The putative addiction module antidote protein, a bacterial target, posed a problem in mixed chemistry. Its binding site combined hydrophobic helical surfaces, charged side chains and an N-terminal loop with exposed backbone. A binder had to cover nonpolar surface while compensating any polar groups it took away from water.

Target sequence: MKNYRTHDDYLNKALKDPKEAALYMNAAVEENDPALMLAVLAQVVRAHGISKMAKKISLSRAGVYKTLSKKGNPELKTFMGILSASGLEMSFKPSHTQHHVH

The starting design was an 82-residue minibinder with three helices: MTKHEKMIEKIPGIIASRAEHRPKDPATEENLQKELAFVQDLAKQTKALLAKHPKVRLLKIMVKNAEGHIKELEEDIAEVQQ

Computed backbone of the complex, before any changes:
Amino acid sequence: MKNYRTHDDYLNKALKDPKEAALYMNAAVEENDPALMLAVLAQVVRAHGISKMAKKISLSRAGVYKTLSKKGNPELKTFMGILSASGLEMSFKPSHTQHHVH
Amino acid sequence: MTKHEKMIEKIPGIIASRAEHRPKDPATEENLQKELAFVQDLAKQTKALLAKHPKVRLLKIMVKNAEGHIKELEEDIAEVQQ
Repeated sequence: MKNYRTHDDYLNKALKDPKEAALYMNAAVEENDPALMLAVLAQVVRAHGISKMAKKISLSRAGVYKTLSKKGNPELKTFMGILSASGLEMSFKPSHTQHHVH
Repeated sequence: MTKHEKMIEKIPGIIASRAEHRPKDPATEENLQKELAFVQDLAKQTKALLAKHPKVRLLKIMVKNAEGHIKELEEDIAEVQQ
């Protein structure tokens, strides 16, 4: 039996590439919305596989879904662990929107 | 609620609709056409947001991904029509 790719499957294949995952996450971060960041990170985690992610960060599958939900508020160490397990790391740049006045 | 905040609120809905749409149908022409229609509608919604918020890079990436998949589906449909 042959399955065709749904759009979610198409994205999951693309997001296994760390460069594509980073591009997606950085674009979400630009919008300064934690819930949006978690929604996009959840897509990246689905691309890696929920079971594999749960094992890497020592959570149950349910724990992974909960921490990345719109009501989720992962501890910093958990968030950093998810990024590392996804082949990602954080970097910082100056904000553009808050410094017109000195 | 600002225009930017209203736009941000819509993006998770598009992502959720995408994640919830996971049919496991055989690759017949009919089912490929249904998937094509789904992705075309997703692209239409995302392009409408991008037209109003052209500097939002996340929307650009979402449109690019939808268009890439549309092209693949069109090629698949052409193949099964032969």

All structures and effects on binding described here were computed, and none was tested experimentally. Each candidate was built on the best design so far, called the current lead, and compared with it.

## Candidate 1: position 35

The Glu35 to Ala variant showed essentially unchanged predicted binding. In binder helix 2, Glu35 had rested against target Tyr4 and Thr6 and hydrogen-bonded to the backbone of His7. Alanine kept only the Tyr4 contact. New interactions elsewhere, including a salt bridge from binder Lys24 to target Asp9, may have offset the loss. The starting design remained the lead.

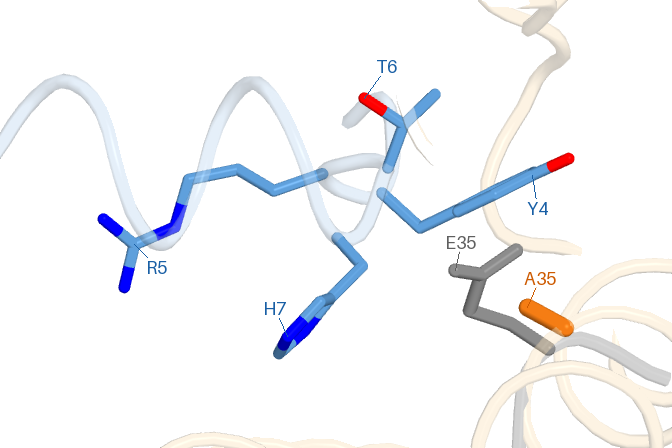
Glu35 to Ala near target Tyr4, Thr6 and His7, with the old side chain gray, the new one orange and target residues blue. Dashes in these pictures mark polar contacts in a single prediction; the text counts only contacts that most of the models share.

## Candidate 2: positions 11, 58 and 61

The verdict on Ile11 to Met, Leu58 to Arg and Ile61 to Val was greatly reduced predicted binding. The original side chains had covered a largely hydrophobic target patch including Tyr24, Ala27, Leu36 and Val40. The variant could not be placed reliably on the target and was rejected. Burying arginine's charge there would plausibly be costly, but its effect was not isolated.

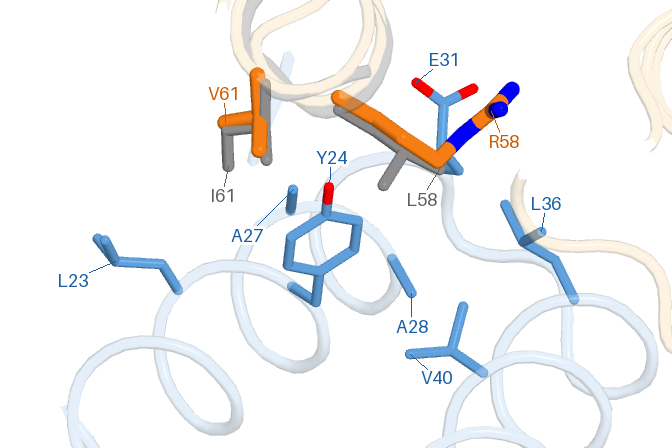
Leu58 to Arg and Ile61 to Val, with target Tyr24, Ala27, Leu36 and Val40.

## Candidate 3: positions 35, 58 and 68

Glu35 to Thr, Leu58 to Ile and Gly68 to Ile together were predicted to be roughly neutral. Binder Thr35 lost the glutamate's contacts, and Ile58 in helix 3 retained only target Tyr24 and Ala27. Farther along that helix, Ile68 settled against target Tyr10. Gains and losses may have balanced, and the lead stood.

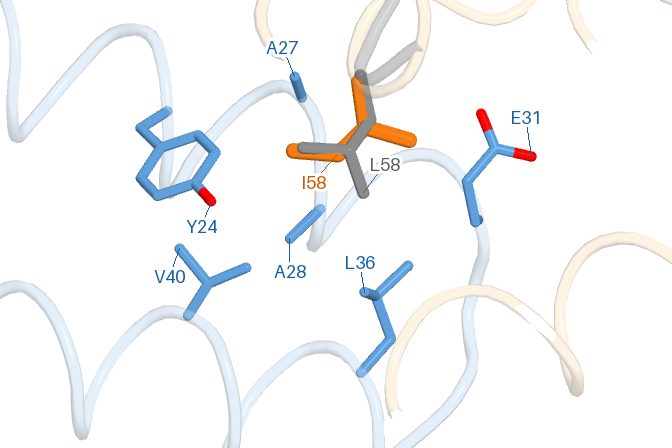
Leu58 to Ile, with target Tyr24, Ala27, Leu36 and Val40.

## Candidate 4: positions 24, 25 and 58

Next to the current lead, the variant carrying Lys24 to Glu, Asp25 to Gly and Leu58 to Ala was predicted to bind better. Binder loop position 24 had no stable target contact before or after. Where Asp25 had only grazed the target, Gly25 formed a backbone-to-backbone hydrogen bond with target Tyr4, perhaps because glycine can adopt conformations that strain other residues.

Ala58 reached only target Ala27, while Pro12 and Ile15 in binder helix 1 gained contact with target Ala39. The smaller side chain may have let that helix settle closer. Credit could not be divided among the substitutions, and all three were carried forward.

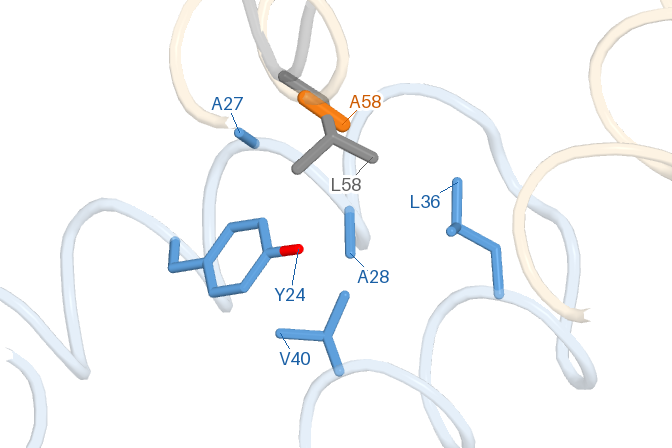
Leu58 to Ala, with target Tyr24, Ala27, Leu36 and Val40.

## Candidate 5: position 35

The Glu35 to Met variant showed reduced binding in the model. Methionine still lay against target Tyr4 and Thr6 but lost the hydrogen bond to the His7 backbone. Alanine had lost that bond harmlessly in the earlier lead, so a likelier cause was disturbance of the binder loop, where Gly25 gave up its bond to target Tyr4 and Pro23 formed one instead. Glu35 stayed.

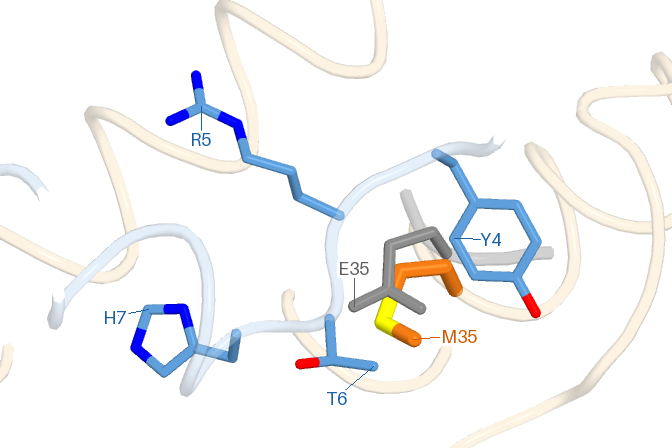
Glu35 to Met, with target Tyr4, Thr6 and His7.

## Candidate 6: position 12

The verdict on Pro12 to Lys was improved predicted binding. In binder helix 1, proline had touched target Ala35, Leu36 and Ala39. Lysine kept Ala35 and Leu36 and added a salt bridge to target Asp33. Its hydrocarbon stem and charged tip seemed suited to a nonpolar patch with an acidic edge, and removing proline may also have steadied the helix. Lys12 joined the lead.

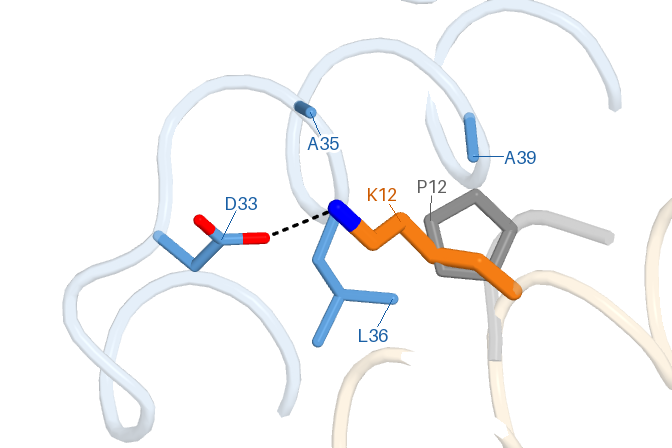
Pro12 to Lys, with target Asp33, Ala35, Leu36 and Ala39.

## Candidate 7: position 57

Arg57 to His was probably a neutral change, according to the model. In binder helix 3, arginine had formed a salt bridge with target Glu30. Histidine hydrogen-bonded to the same residue and also touched target Ala27, apparently an even trade. Arg57 was retained.

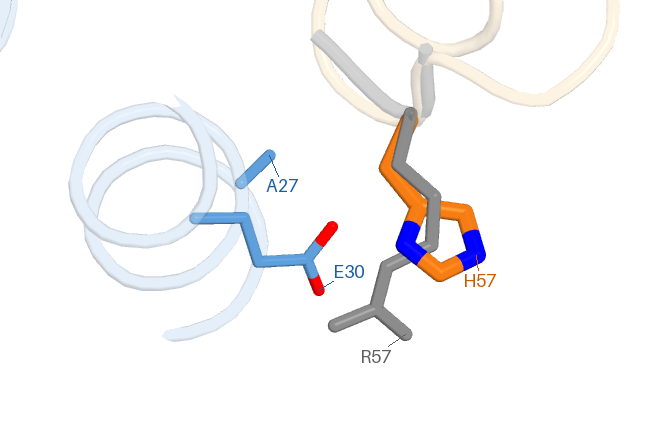
Arg57 to His, with target Ala27 and Glu30.

## Candidate 8: position 39

Compared with the current lead, the Val39 to Tyr variant was expected to bind about equally well. Valine in binder helix 2 had leaned on target His7, whereas the larger tyrosine found no lasting partner. Binder Arg18 also lost its hydrogen bonds to target Tyr24 and Gln43. These interactions were either minor or offset by packing gained elsewhere. The lead kept Val39.

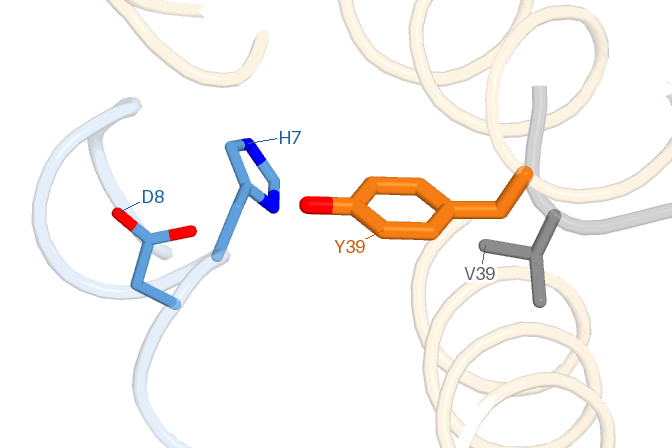
Val39 to Tyr, with target His7 and Asp8.

## Candidate 9: position 18

The Arg18 to Met variant showed about the same computed binding. From binder helix 1, methionine preserved the packing against target His7 and Leu11 but lost arginine's hydrogen bonds to Tyr24 and Gln43. Those bonds may have offered little net benefit, since polar groups must shed water to pair. The lead was unchanged.

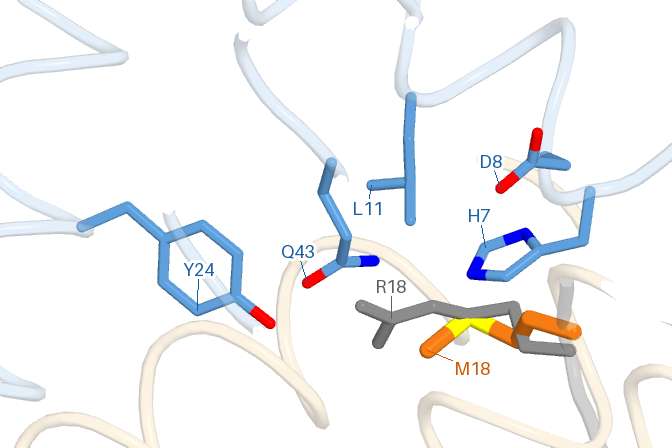
Arg18 to Met, with target His7, Leu11, Tyr24 and Gln43.

## Candidate 10: position 57

For Arg57 to Lys, the verdict was essentially unchanged predicted binding. Lysine preserved the positive charge and the salt bridge to target Glu30, and added contact with Ala27. The two basic residues appeared interchangeable here, and arginine stayed.

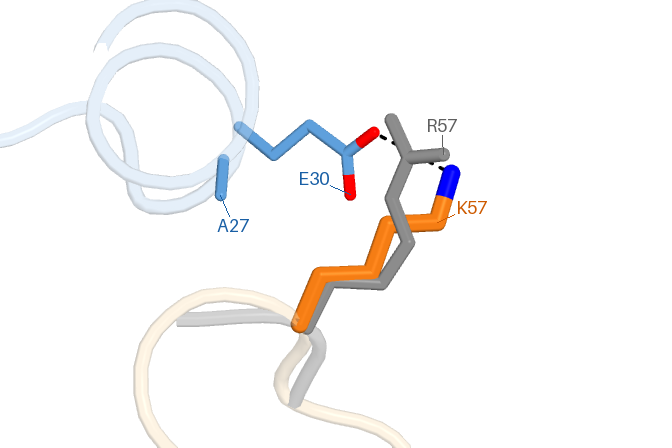
Arg57 to Lys, with target Ala27 and Glu30.

## Candidate 11: position 69

His69 to Gln was modelled as probably neutral. In binder helix 3, histidine had contacted target Thr6, His7 and Tyr10, hydrogen-bonding to His7. Glutamine lost Thr6 but kept the others and bonded to the His7 backbone. Its amide seemed an adequate substitute for the polar ring, but it was not adopted.

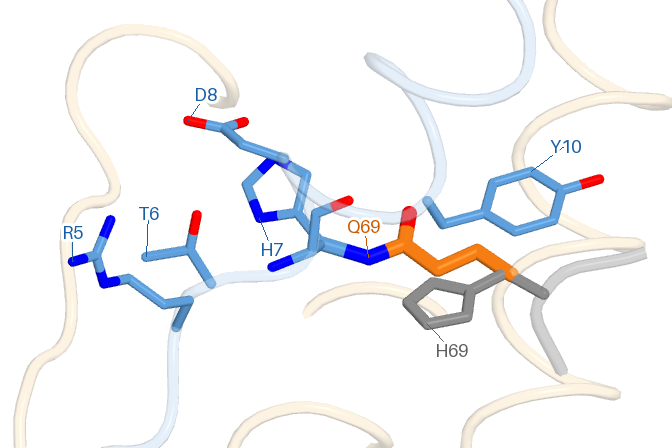
His69 to Gln, with target Thr6, His7 and Tyr10.

## Candidate 12: positions 4, 23 and 25

Next to the current lead, the variant with His4 to Lys, Pro23 to Asn and Gly25 to Asp was predicted to bind far worse. Lys4 in binder helix 1 replaced a hydrogen bond to target Glu31 with a salt bridge. In the binder loop, Asn23 hydrogen-bonded to target Tyr4 but lost Thr6, and Asp25 lost glycine's backbone pairing with Tyr4.

Removing both proline and glycine may have disfavored the loop's bound shape enough to outweigh the new polar contacts. No single substitution could be blamed, and all were discarded.

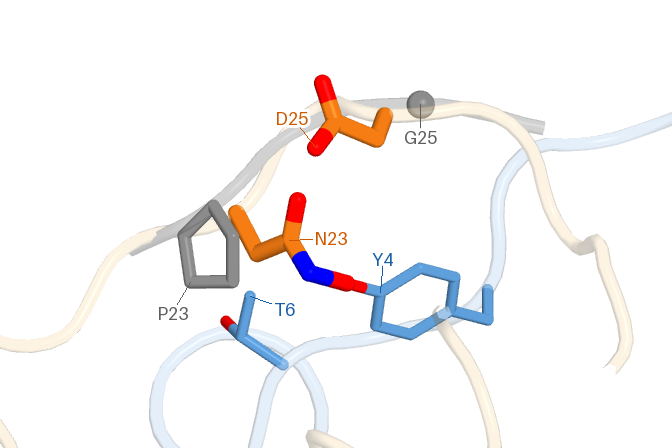
Pro23 to Asn and Gly25 to Asp, with target Tyr4 and Thr6.

## Candidate 13: positions 32, 57 and 68

The variant combining Leu32 to Phe, Arg57 to Met and Gly68 to Leu showed little change in predicted binding. Phe32 in binder helix 2 met target Tyr4 more fully than leucine had. Met57 traded the salt bridge to target Glu30 for contact with Ala27, and Leu68, like glycine, only brushed target Tyr10. The added hydrophobic bulk brought no evident net gain and was not kept.

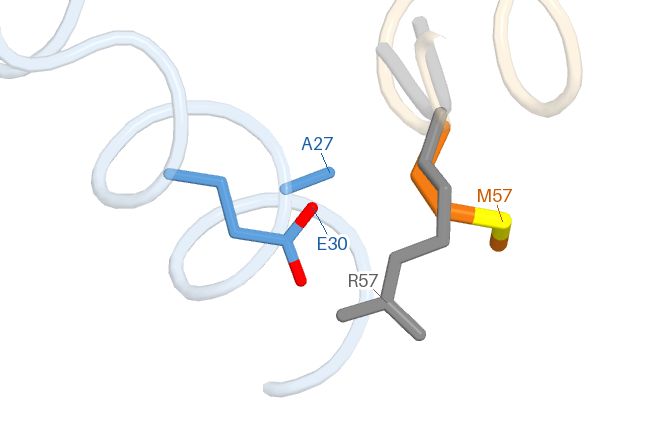
Arg57 to Met, with target Ala27 and Glu30.

## Candidate 14: position 69

The computed verdict on His69 to Phe was roughly unchanged binding. Phenylalanine covered target Thr6, His7 and Tyr10 and also reached Arg5. It could not hydrogen-bond to target His7, but binder Asn65 took up that role, possibly compensating. His69 remained.

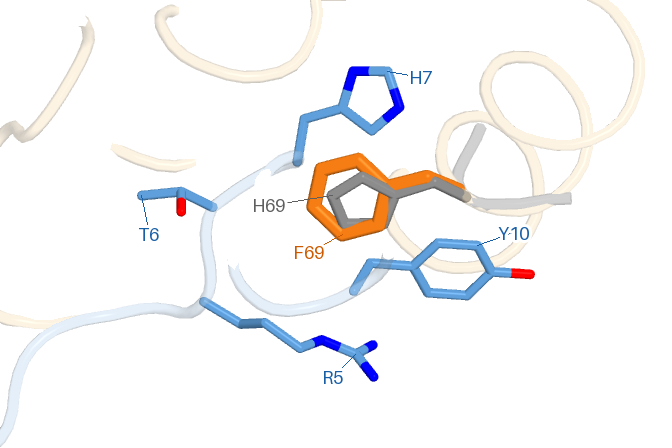
His69 to Phe, with target Arg5, Thr6, His7 and Tyr10.

## Candidate 15: position 19

Ala19 to Ile was predicted to make little difference. Alanine in binder helix 1 had scarcely reached target Asp8 and Arg46, while isoleucine packed against Arg46. Binder Arg18 gained a salt bridge to target Asp8, but both it and binder Arg22 came near the positive Arg46. Repulsion may have cancelled the gains, and Ala19 stayed.

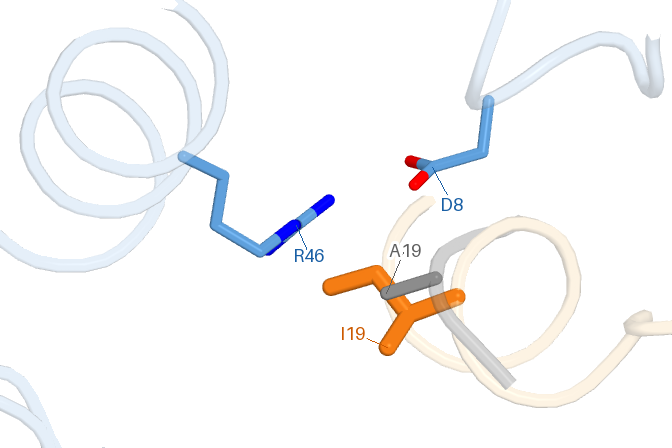
Ala19 to Ile, with target Asp8 and Arg46.

## Candidate 16: position 18

Against the current lead, the Arg18 to Ile variant was predicted to bind better. Isoleucine gave up the hydrogen bonds to target Tyr24 and Gln43, held on to His7 and Leu11, and added contact with Asp8. Binder Ile15 also reached target Gln43, as it had with Met18. Since methionine had been neutral, removing the charge seemed insufficient, and isoleucine's branched, less flexible shape probably fitted better. Ile18 entered the lead.

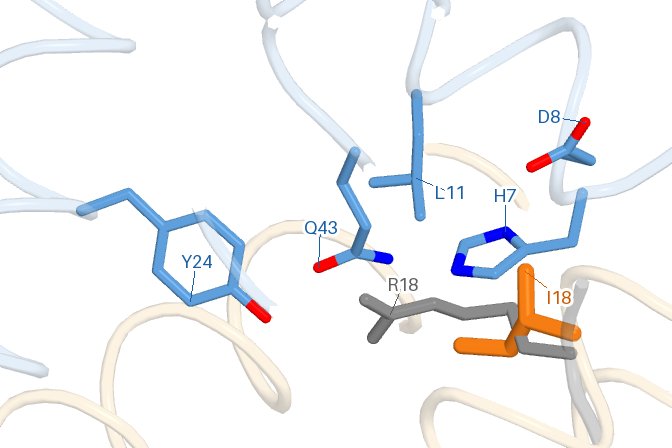
Arg18 to Ile, with target His7, Asp8, Leu11, Tyr24 and Gln43.

## Candidate 17: positions 26, 56 and 61

The variant with Pro26 to Ile, Val56 to His and Ile61 to Met showed reduced predicted binding. In the binder's loops, Ile26 still touched target Met1, and His56 added a hydrogen bond to target Glu31. Met61 in helix 3 still covered target Leu23 and Tyr24. Elsewhere, binder Gly25 lost its bond to target Tyr4, and binder His4 and Ala58 lost packing. The combination may have shifted the overall fit, and it was rejected.

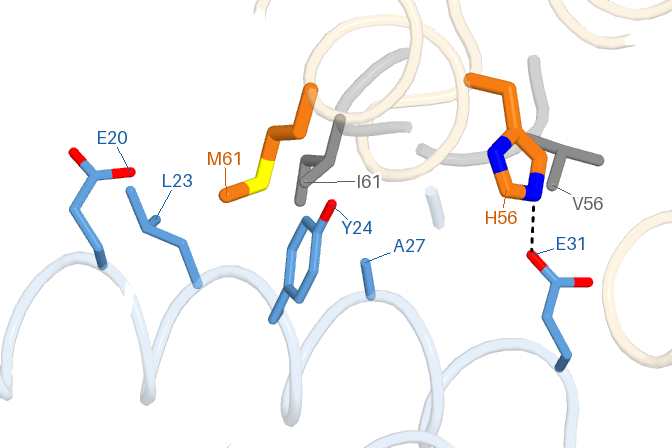
Ile61 to Met and Val56 to His, with target Leu23, Tyr24 and Glu31.

## Candidate 18: position 24

The verdict on Glu24 to Lys was essentially unchanged modelled binding. Either residue in this binder loop merely skimmed target Tyr4. The reversal suggested that candidate 4 had owed its gain to Gly25, Ala58 or both. Glu24 was retained.

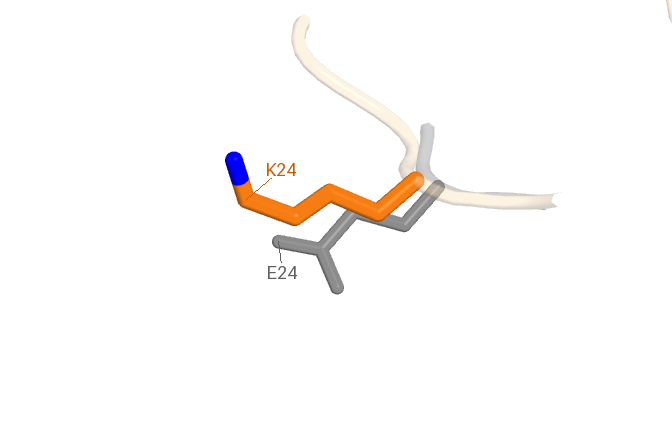
Glu24 to Lys, with no target residue close enough to be drawn.

## What the predictions favored

The best design was candidate 16, which carried Pro12 to Lys, Arg18 to Ile, Lys24 to Glu, Asp25 to Gly and Leu58 to Ala. Its interface was modelled with confidence, and it was predicted to bind far better than the start.

Final sequence: MTKHEKMIEKIKGIIASIAEHRPEGPATEENLQKELAFVQDLAKQTKALLAKHPKVRALKIMVKNAEGHIKELEEDIAEVQQ

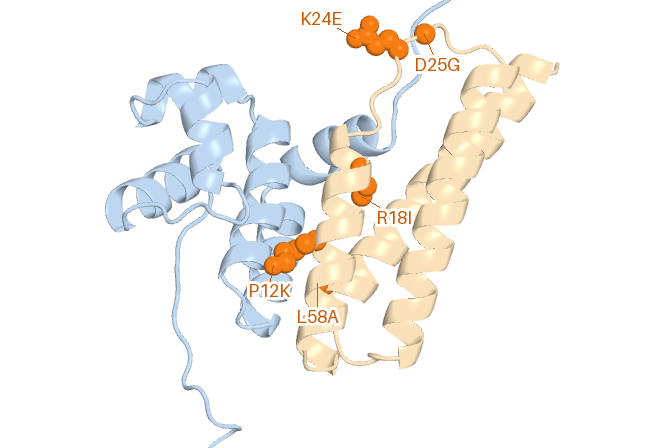
The final complex, with the target pale blue, the binder pale orange and side chains that differ from the start as orange spheres.

Along binder helix 1, the predictions favored nonpolar packing with a complementary charge at its edge. Ile8 and Ile15 covered target Leu36 and Ala39, Lys12 paired with target Asp33, and branched Ile18 fitted against target His7, Asp8 and Leu11. In helix 3, the favored design placed small Ala58 and hydrophobic Ile61 over target Leu23, Tyr24 and Ala27.

At the target's N-terminus, the models favored a binder loop containing Pro23, Gly25 and Pro26 that paired with the target backbone, with Glu35 alongside. Every poorer candidate made after Gly25 was adopted had lost its hydrogen bond to target Tyr4. Binder positions 24, 39, 57 and 69 were more tolerant of different chemistry.

The predictions argued against methionine at binder position 35 and, less certainly because the substitutions came in groups, against arginine at 58, replacing Ile61 or removing the loop's glycine and prolines. They favored preserving backbone pairing and close fit over simply adding bulk or polar contacts.